Researcher: The target is phospholipase A2 from Gamasina mites, and the binder is a nanobody, numbered sequentially along its chain.

Target: MRQVYLLSLLVFLAVVAAQSEGRQGSWYIFPGTKWCGKGNRAKNYDDLGEADDTDRCCRAHDKAPGGIKSGQTVHNITNKFKYTIKTCAADEEFRQCLKNVDSRISRMVGTVFFNVLKAKCYAHGQPQACEKKSWSGCERYYTLQNFPEGWHLYESPHF

Starting design: QVQLVESGGGLVQPGGSLRLSCAASGFTSRIALVNWYRQVPGQGLEWVTSIALNGSTFYADSVKGRFTVSRDNPKSTVSLQMNSLKPEDTGVYYCMALLWDDLSKEHWGQGTQVTVSS

The predicted pose of the binder on its target:
């Protein structure tokens, strides 16, 4: 009975979690958006907030292929952060999308994501080392030219 | 656990000014973004302004030019200077903090009442 009940409870929780995607309101979502933040508050793919141009950028970023979820290991990278690590290509597309919108909300999202949080991304390439450090971390990176390519974490350019 | 307490609300005439404070305690070194929201009677929760750890500020169109948000990091306080107040600014004002190591978890204060009427 306990084993059957526990298994049934896990299946039930998975179904409830899938349906409670509409409860993403417990996670921070940037003003005027439904896709900008952890998870989303959108009822479906076409559901956008009042800041629809910015929200399209966030939606595309959320839907981009790839990603290393919190606690997951992919390509020998274990994600110890509380957010999903996206590919560097996806983060760069996101950065450019937000810059092209150039609204109050898009600048807020871009500033927080790239300049305040300095979110990490992953890519296949040569490793980098810090050239110049400051009290807030590394200010400038350089590529280790004599090292082989592999999967590494990187920091995207500032917004 | 981060705890937030708002203060400075009250009754003011149209055109008047108020200064709200949001005092943070707990693990305040982890705060990356502080937001001000307001609950306006008969409406939902409305974003007012935000200030980020790096000093960047952001304002809703309805308050831009009248409200100024600022931080005093040593005192772990955020202030909201509200000038040229209108009856439409009446509501309960909340501060909310996001931590840089877990942006998904919102830390809310209990709110402070602002009433703008003649």
């Amino acid at each position: 009975m306990r084993q059957v009940y526990l298994l049934s409870l896990l299946v039930f929780l998975a179904v409830v979690a899938a349906q409670s995607e509409g409860r993403q309101g417990s996670w921070y979502i940037f003003p005027g958006t439904k896709w900008c933040g952890k998870g989303n508050r959108a009822k479906n793919y076409d559901d956008l907030g009042e800041a629809d141009d910015t929200d399209r950028c966030c939606r595309a970023h959320d839907k981009a292929p790839g990603g290393i979820k919190s606690g997951q290991t992919v390509h020998n990278i274990t994600n110890k952060f509380k957010y999903t690590i996206k590919t560097c290509a996806a983060d760069e597309e996101f950065r450019q999308c937000l810059k092209n919108v150039d609204s109050r909300i898009s600048r807020m999202v871009g500033t927080v994501f790239f300049n305040v949080l300095k979110a990490k991304c992953y890519a296949h390439g040569q490793p980098q080392a810090c050239e110049k450090k400051s009290w807030s971390g590394c200010e400038r990176y350089y590529t280790l030219q004599n090292f082989p390519e592999g999967w590494h974490l990187y920091e995207s350019p500032h917004f | 656990q981060v705890q937030l307490v708002e203060s400075g609300g009250g009754l003011v005439q149209p055109g008047g000014s108020l200064r709200l404070s949001c005092a943070a305690s707990g693990f305040t070194s982890r705060i990356a973004l502080v937001n001000w929201y307001r609950q306006v009677p008969g409406q939902g929760l409305e974003w007012v302004t935000s200030i980020a750890l790096n000093g960047s500020t952001f304002y809703a169109d309805s308050v831009k030019g009248r409200f100024t948000v600022s931080r005093d990091n040593p005192k772990s306080t955020v202030s909201l200077q509200m000038n040229s107040l209108k009856p439409e600014d009446t509501g309960v004002y909340y501060c909310m903090a996001l931590l840089w190591d877990d942006l998904s978890k919102e830390h809310w204060g209990q709110g402070t009442q602002v009433t703008v009427s003649s």

How does it sit?

Modeller: Every structure and outcome here is a computer prediction, and none is measured. The binder's W47, F58 and L33 cover a helical patch including target M108, T111 and V112. Binder D61 forms a salt bridge with target R104, which also hydrogen-bonds to the binder's Y59 backbone. CDR3 lies along the target's W27–Y28 loop and reaches its K38, K82 and L117.

Researcher: What does R30->S + F58->Y do?

Modeller: Predicted affinity decreases sharply. In CDR1, R30 has no stable contact, while F58 in CDR2 rests against target M108 and T111. The variant has no reliable placement, and this pair alone cannot show which change is responsible.

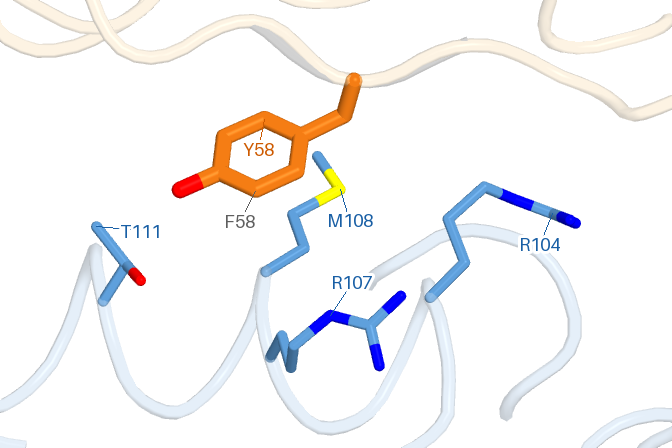
F58->Y overlaid on the earlier pose near target R104, R107, M108 and T111, with the old side chain gray, the new one orange and the target's residues blue. These views use one predicted model apiece and draw its polar contacts as dashes; the text counts only contacts that most of the models share.

Researcher: And S50->D + S104->P?

Modeller: That ranks far lower, with its pose uncertain. S50 in CDR2 grazes target M108, and S104 in CDR3 lies against target W27 and K38. A charge beside methionine could be costly, as could proline's constrained backbone.

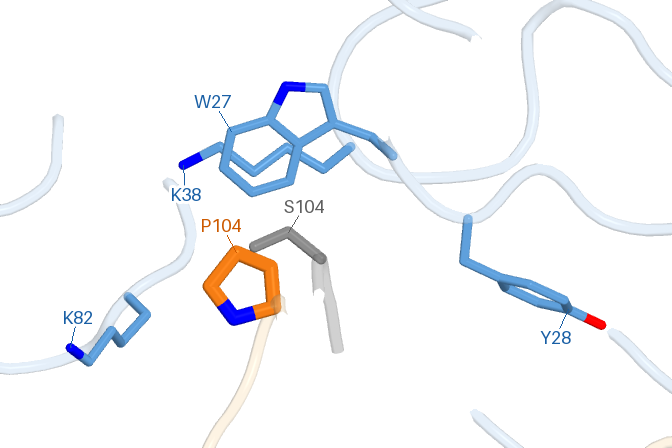
S104->P overlaid on the earlier pose near target W27, Y28, K38 and K82.

Researcher: What about F58->Y alone?

Modeller: A large predicted loss, so this change needs no help from R30->S to do damage. No dependable pose emerges. Tyrosine adds only a hydroxyl, which may lack room or a partner where the ring meets target M108 and T111.

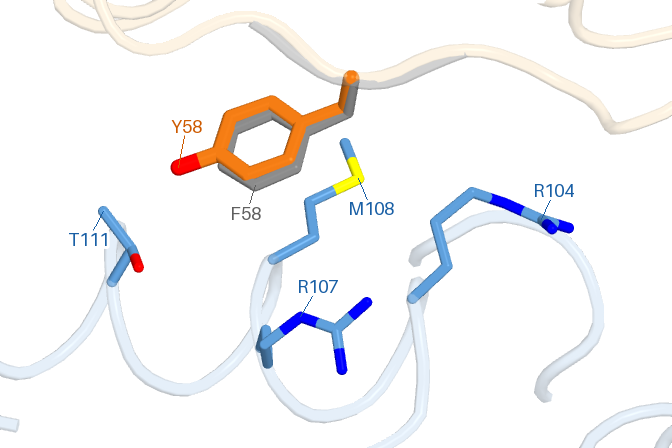
F58->Y overlaid on the earlier pose beside target R104, R107, M108 and T111.

Researcher: And F58->M?

Modeller: It scores far below the start and cannot be placed reliably. Methionine is nonpolar but flexible and ringless. Taken with tyrosine, this suggests that the surface at target M108 and T111 favors a flat ring without a polar tip.

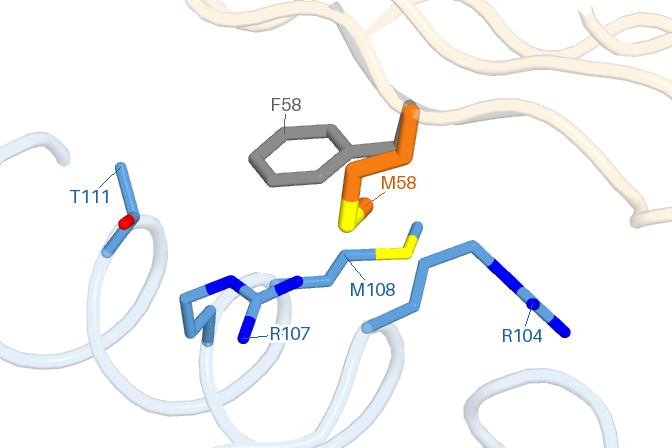
F58->M overlaid on the earlier pose beside target R104, R107, M108 and T111.

Researcher: How does S104->R fare?

Modeller: It is predicted to bind more weakly, and its position is unresolved. The small serine fits against target W27 and K38; arginine might crowd the former and repel the latter.

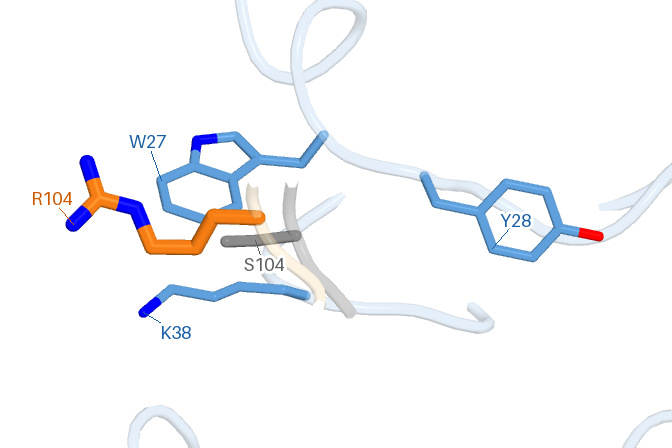
S104->R overlaid on the earlier pose near target W27, Y28 and K38.

Researcher: What happens with L33->I + E106->Y?

Modeller: The design ranks lower. L33 in CDR1 contacts target V112, while E106 in CDR3 touches target Y28 and hydrogen-bonds to its backbone. Earlier branching at 33 or a bulky ring at 106 might fit poorly, but there is no trustworthy pose to check.

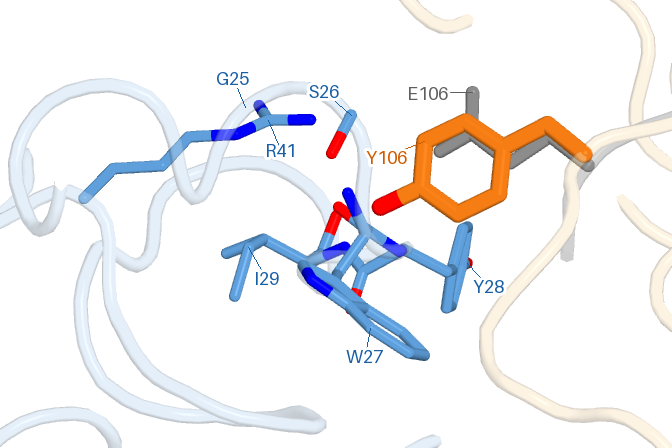
E106->Y overlaid on the earlier pose near target G25 through I29 and R41.

Researcher: And A52->M + D101->H?

Modeller: Predicted affinity drops steeply, and the pose is uncertain. A52 in CDR2 only brushes target V116, as D101 in CDR3 does target K82. Such light contacts explain little, though methionine needs more room and histidine removes a negative charge near lysine.

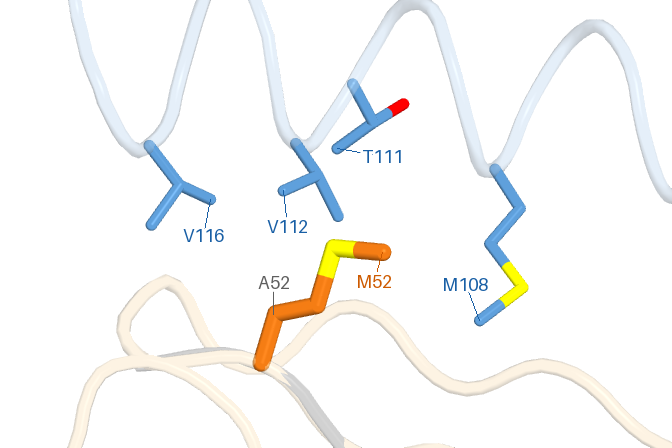
A52->M overlaid on the earlier pose near target M108, T111, V112 and V116.

Researcher: What about L53->E + L103->A?

Modeller: It falls far below the start in the ranking, without a clear placement. L53 in CDR2 skims target V116, and L103 in CDR3 leans on target L117. Adding charge and trimming a leucine could each weaken the cover over this nonpolar patch.

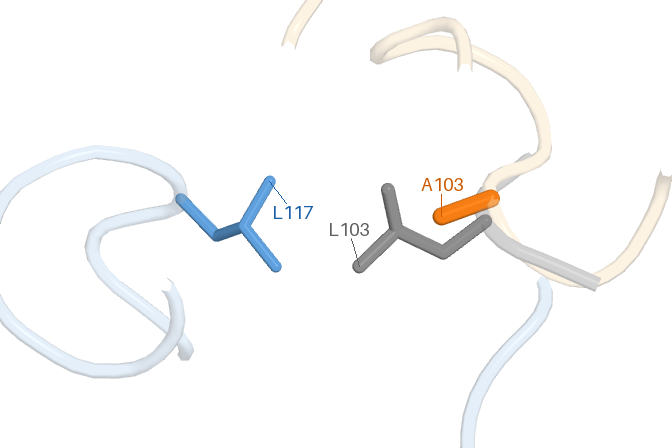
L103->A overlaid on the earlier pose beside target L117.

Researcher: And A32->G + L98->Y?

Modeller: The predicted loss is large. A32 in CDR1 lightly meets target V116 and L117, and L98 in CDR3 sits against target Y28. Glycine may loosen its loop, or tyrosine may crowd that ring; the unsettled pose cannot distinguish them.

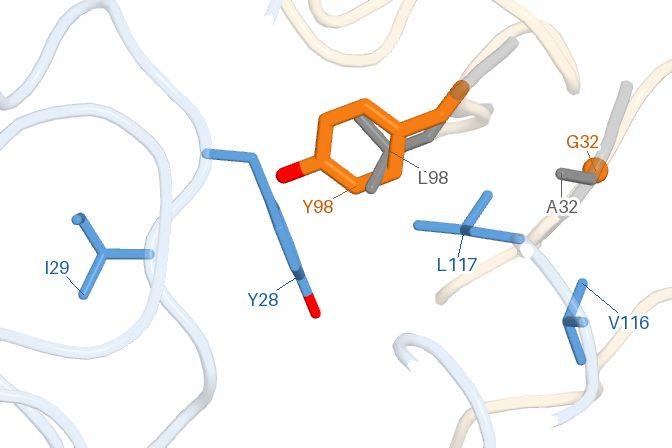
L98->Y + A32->G overlaid on the earlier pose near target Y28, I29, V116 and L117.

Researcher: What does L33->F + N54->L give?

Modeller: It is predicted to bind much more weakly, with no convincing pose. Phenylalanine may be too large for leucine's place against target V112. In CDR2, N54 just reaches target T111, N115 and V116, and leucine removes its polarity, so either change could contribute.

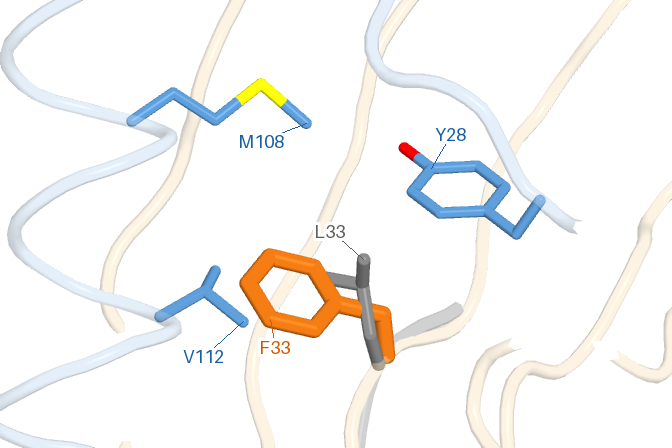
L33->F overlaid on the earlier pose near target Y28, M108 and V112.

Researcher: And N54->D + S104->A?

Modeller: Predicted affinity increases, and this becomes the current lead. D54 keeps asparagine's light contacts. A104 still lies against target W27 and K38, and now has a backbone-to-backbone hydrogen bond with target Y28. Binder S50 settles onto target M108, and binder K105 onto target G25 and W27. A closer fit along the loop may explain the gain, but neither change can take the credit alone.

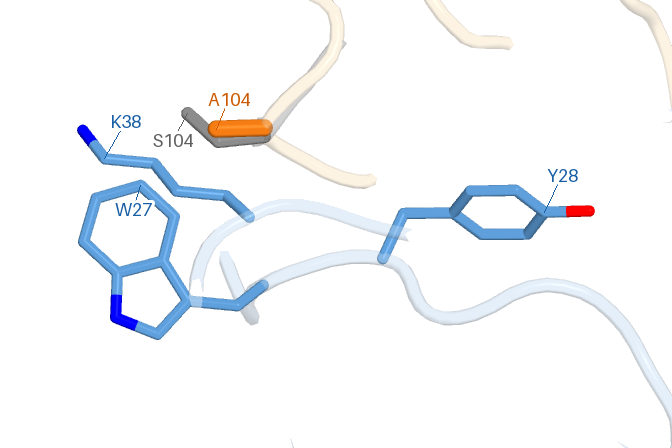
S104->A near target W27, Y28 and K38, with the old binder overlaid on the new pose.

Researcher: From that lead, what about L103->I + E106->G?

Modeller: It scores above the current lead and replaces it, keeping D54 and A104. Isoleucine preserves the contact with target L117. In the previous lead, E106 forms salt bridges with target R23 and R41, makes backbone hydrogen bonds with G25 and S26, and rests along S26 to Y28; glycine holds no lasting contact. The pose shifts, and binder L45, K105 and W108 lose contacts with target R23, G25 and Q24, respectively. These losses do not explain the gain.

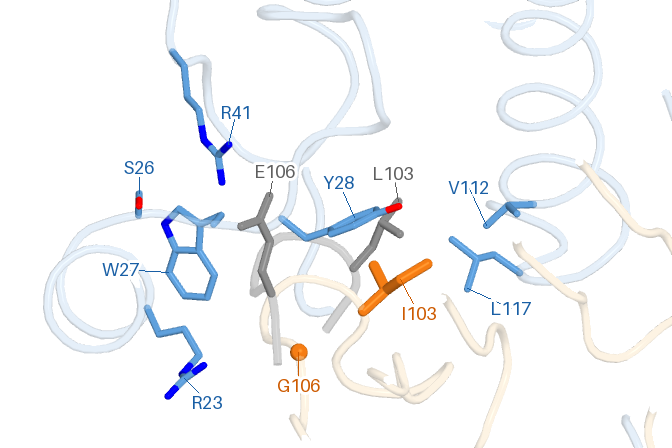
E106->G + L103->I with target R23, S26, W27, Y28, R41, V112 and L117.

Researcher: And L33->R + L98->R?

Modeller: That ranks far below the current lead and has no dependable placement. The leucines contact target V112 and Y28. Long, charged side chains probably suit these nonpolar contacts poorly, though their separate effects are unknown.

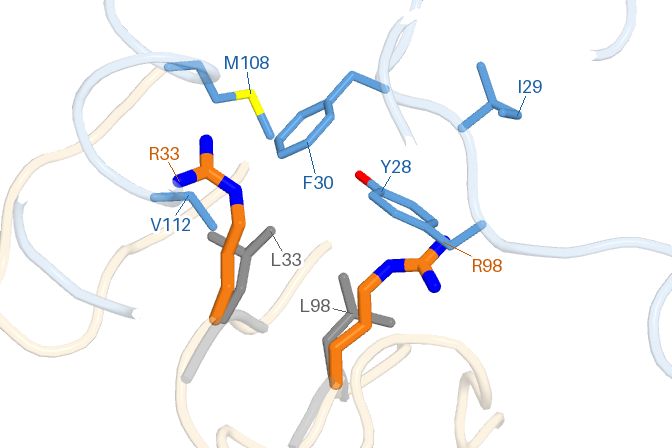
L33->R + L98->R overlaid on the earlier pose near target Y28, I29, F30, M108 and V112.

Researcher: What does W100->L do?

Modeller: It brings a large predicted gain and becomes the current lead. The CDR3 tryptophan only grazes target V116, L117 and S136, whereas leucine sits firmly against V116. Binder I103 also gains contact with target V112. This change is isolated, and the smaller side chain plausibly lets the loop settle closer to the helix.

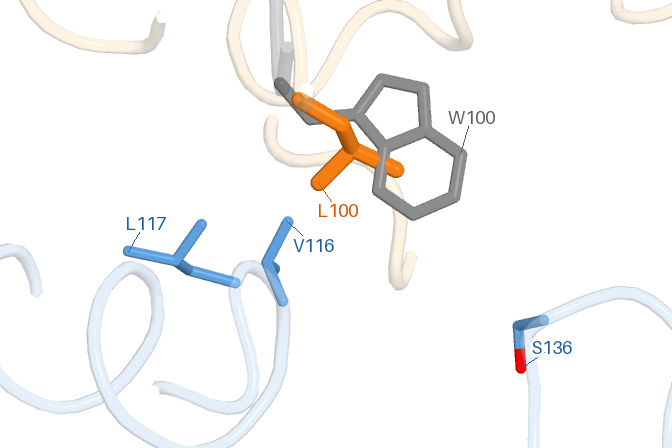
W100->L beside target V116, L117 and S136.

Researcher: And R30->G + A104->S?

Modeller: Predicted affinity is essentially unchanged, so the current lead stays. Glycine gives up the contact R30 now makes with target W135, and binder Y94 and I103 lose theirs with target Q19 and V112. Serine keeps alanine's contacts with target W27 and K38 and the backbone bond to Y28, so that bond does not require alanine here.

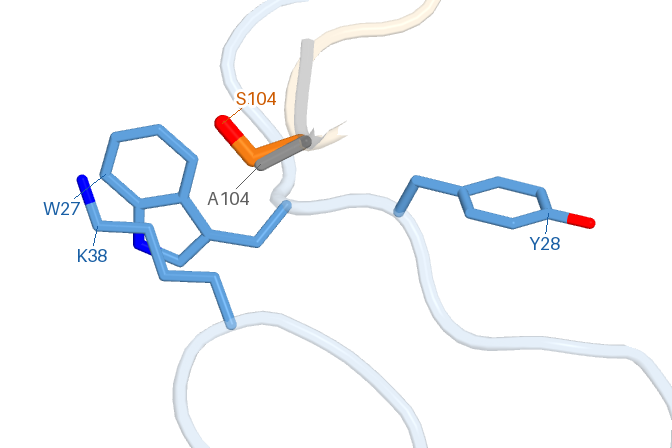
A104->S beside target W27, Y28 and K38.

Researcher: Which design is best overall?

Modeller: The one carrying N54->D + W100->L + L103->I + S104->A + E106->G. It ranks far higher than the start, and its predicted interface is confident.

Final design: QVQLVESGGGLVQPGGSLRLSCAASGFTSRIALVNWYRQVPGQGLEWVTSIALDGSTFYADSVKGRFTVSRDNPKSTVSLQMNSLKPEDTGVYYCMALLLDDIAKGHWGQGTQVTVSS

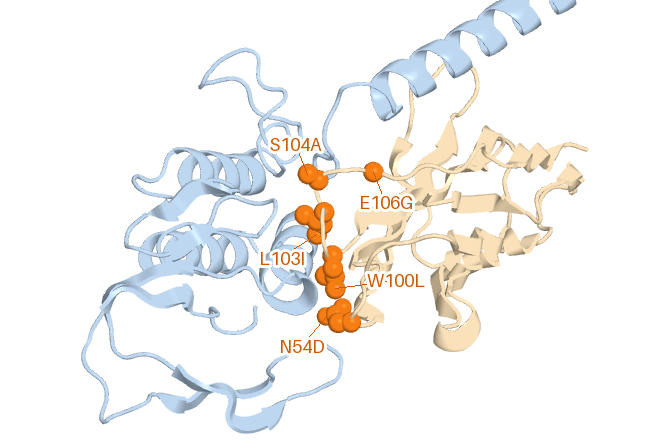
The whole final complex, with the target pale blue, the binder pale orange and side chains that differ from the start as orange spheres.

Researcher: So what does this target want from a binder?

Modeller: The predictions favor well-fitted nonpolar side chains over its helical patch: binder F58 against target R107, M108 and T111, L33 and I103 against V112, and L53 and L100 against V116. The clearest evidence is for phenylalanine at 58 and for leucine over tryptophan at 100. Binder W47 covers target P31, R104 and I105, while D61 and the Y59 backbone hold target R104, though these positions are never varied.

Along the target's loop, the predictions favor binder M96 and L98 against Y28, and a small alanine or serine at 104, whose backbone bonds to Y28. Glutamate's salt bridges at 106 appear dispensable. They disfavor tyrosine or methionine at 58 and arginine at 104. Extra bulk or charge at 33 and 98 also looks unfavorable, although that evidence comes only from paired changes.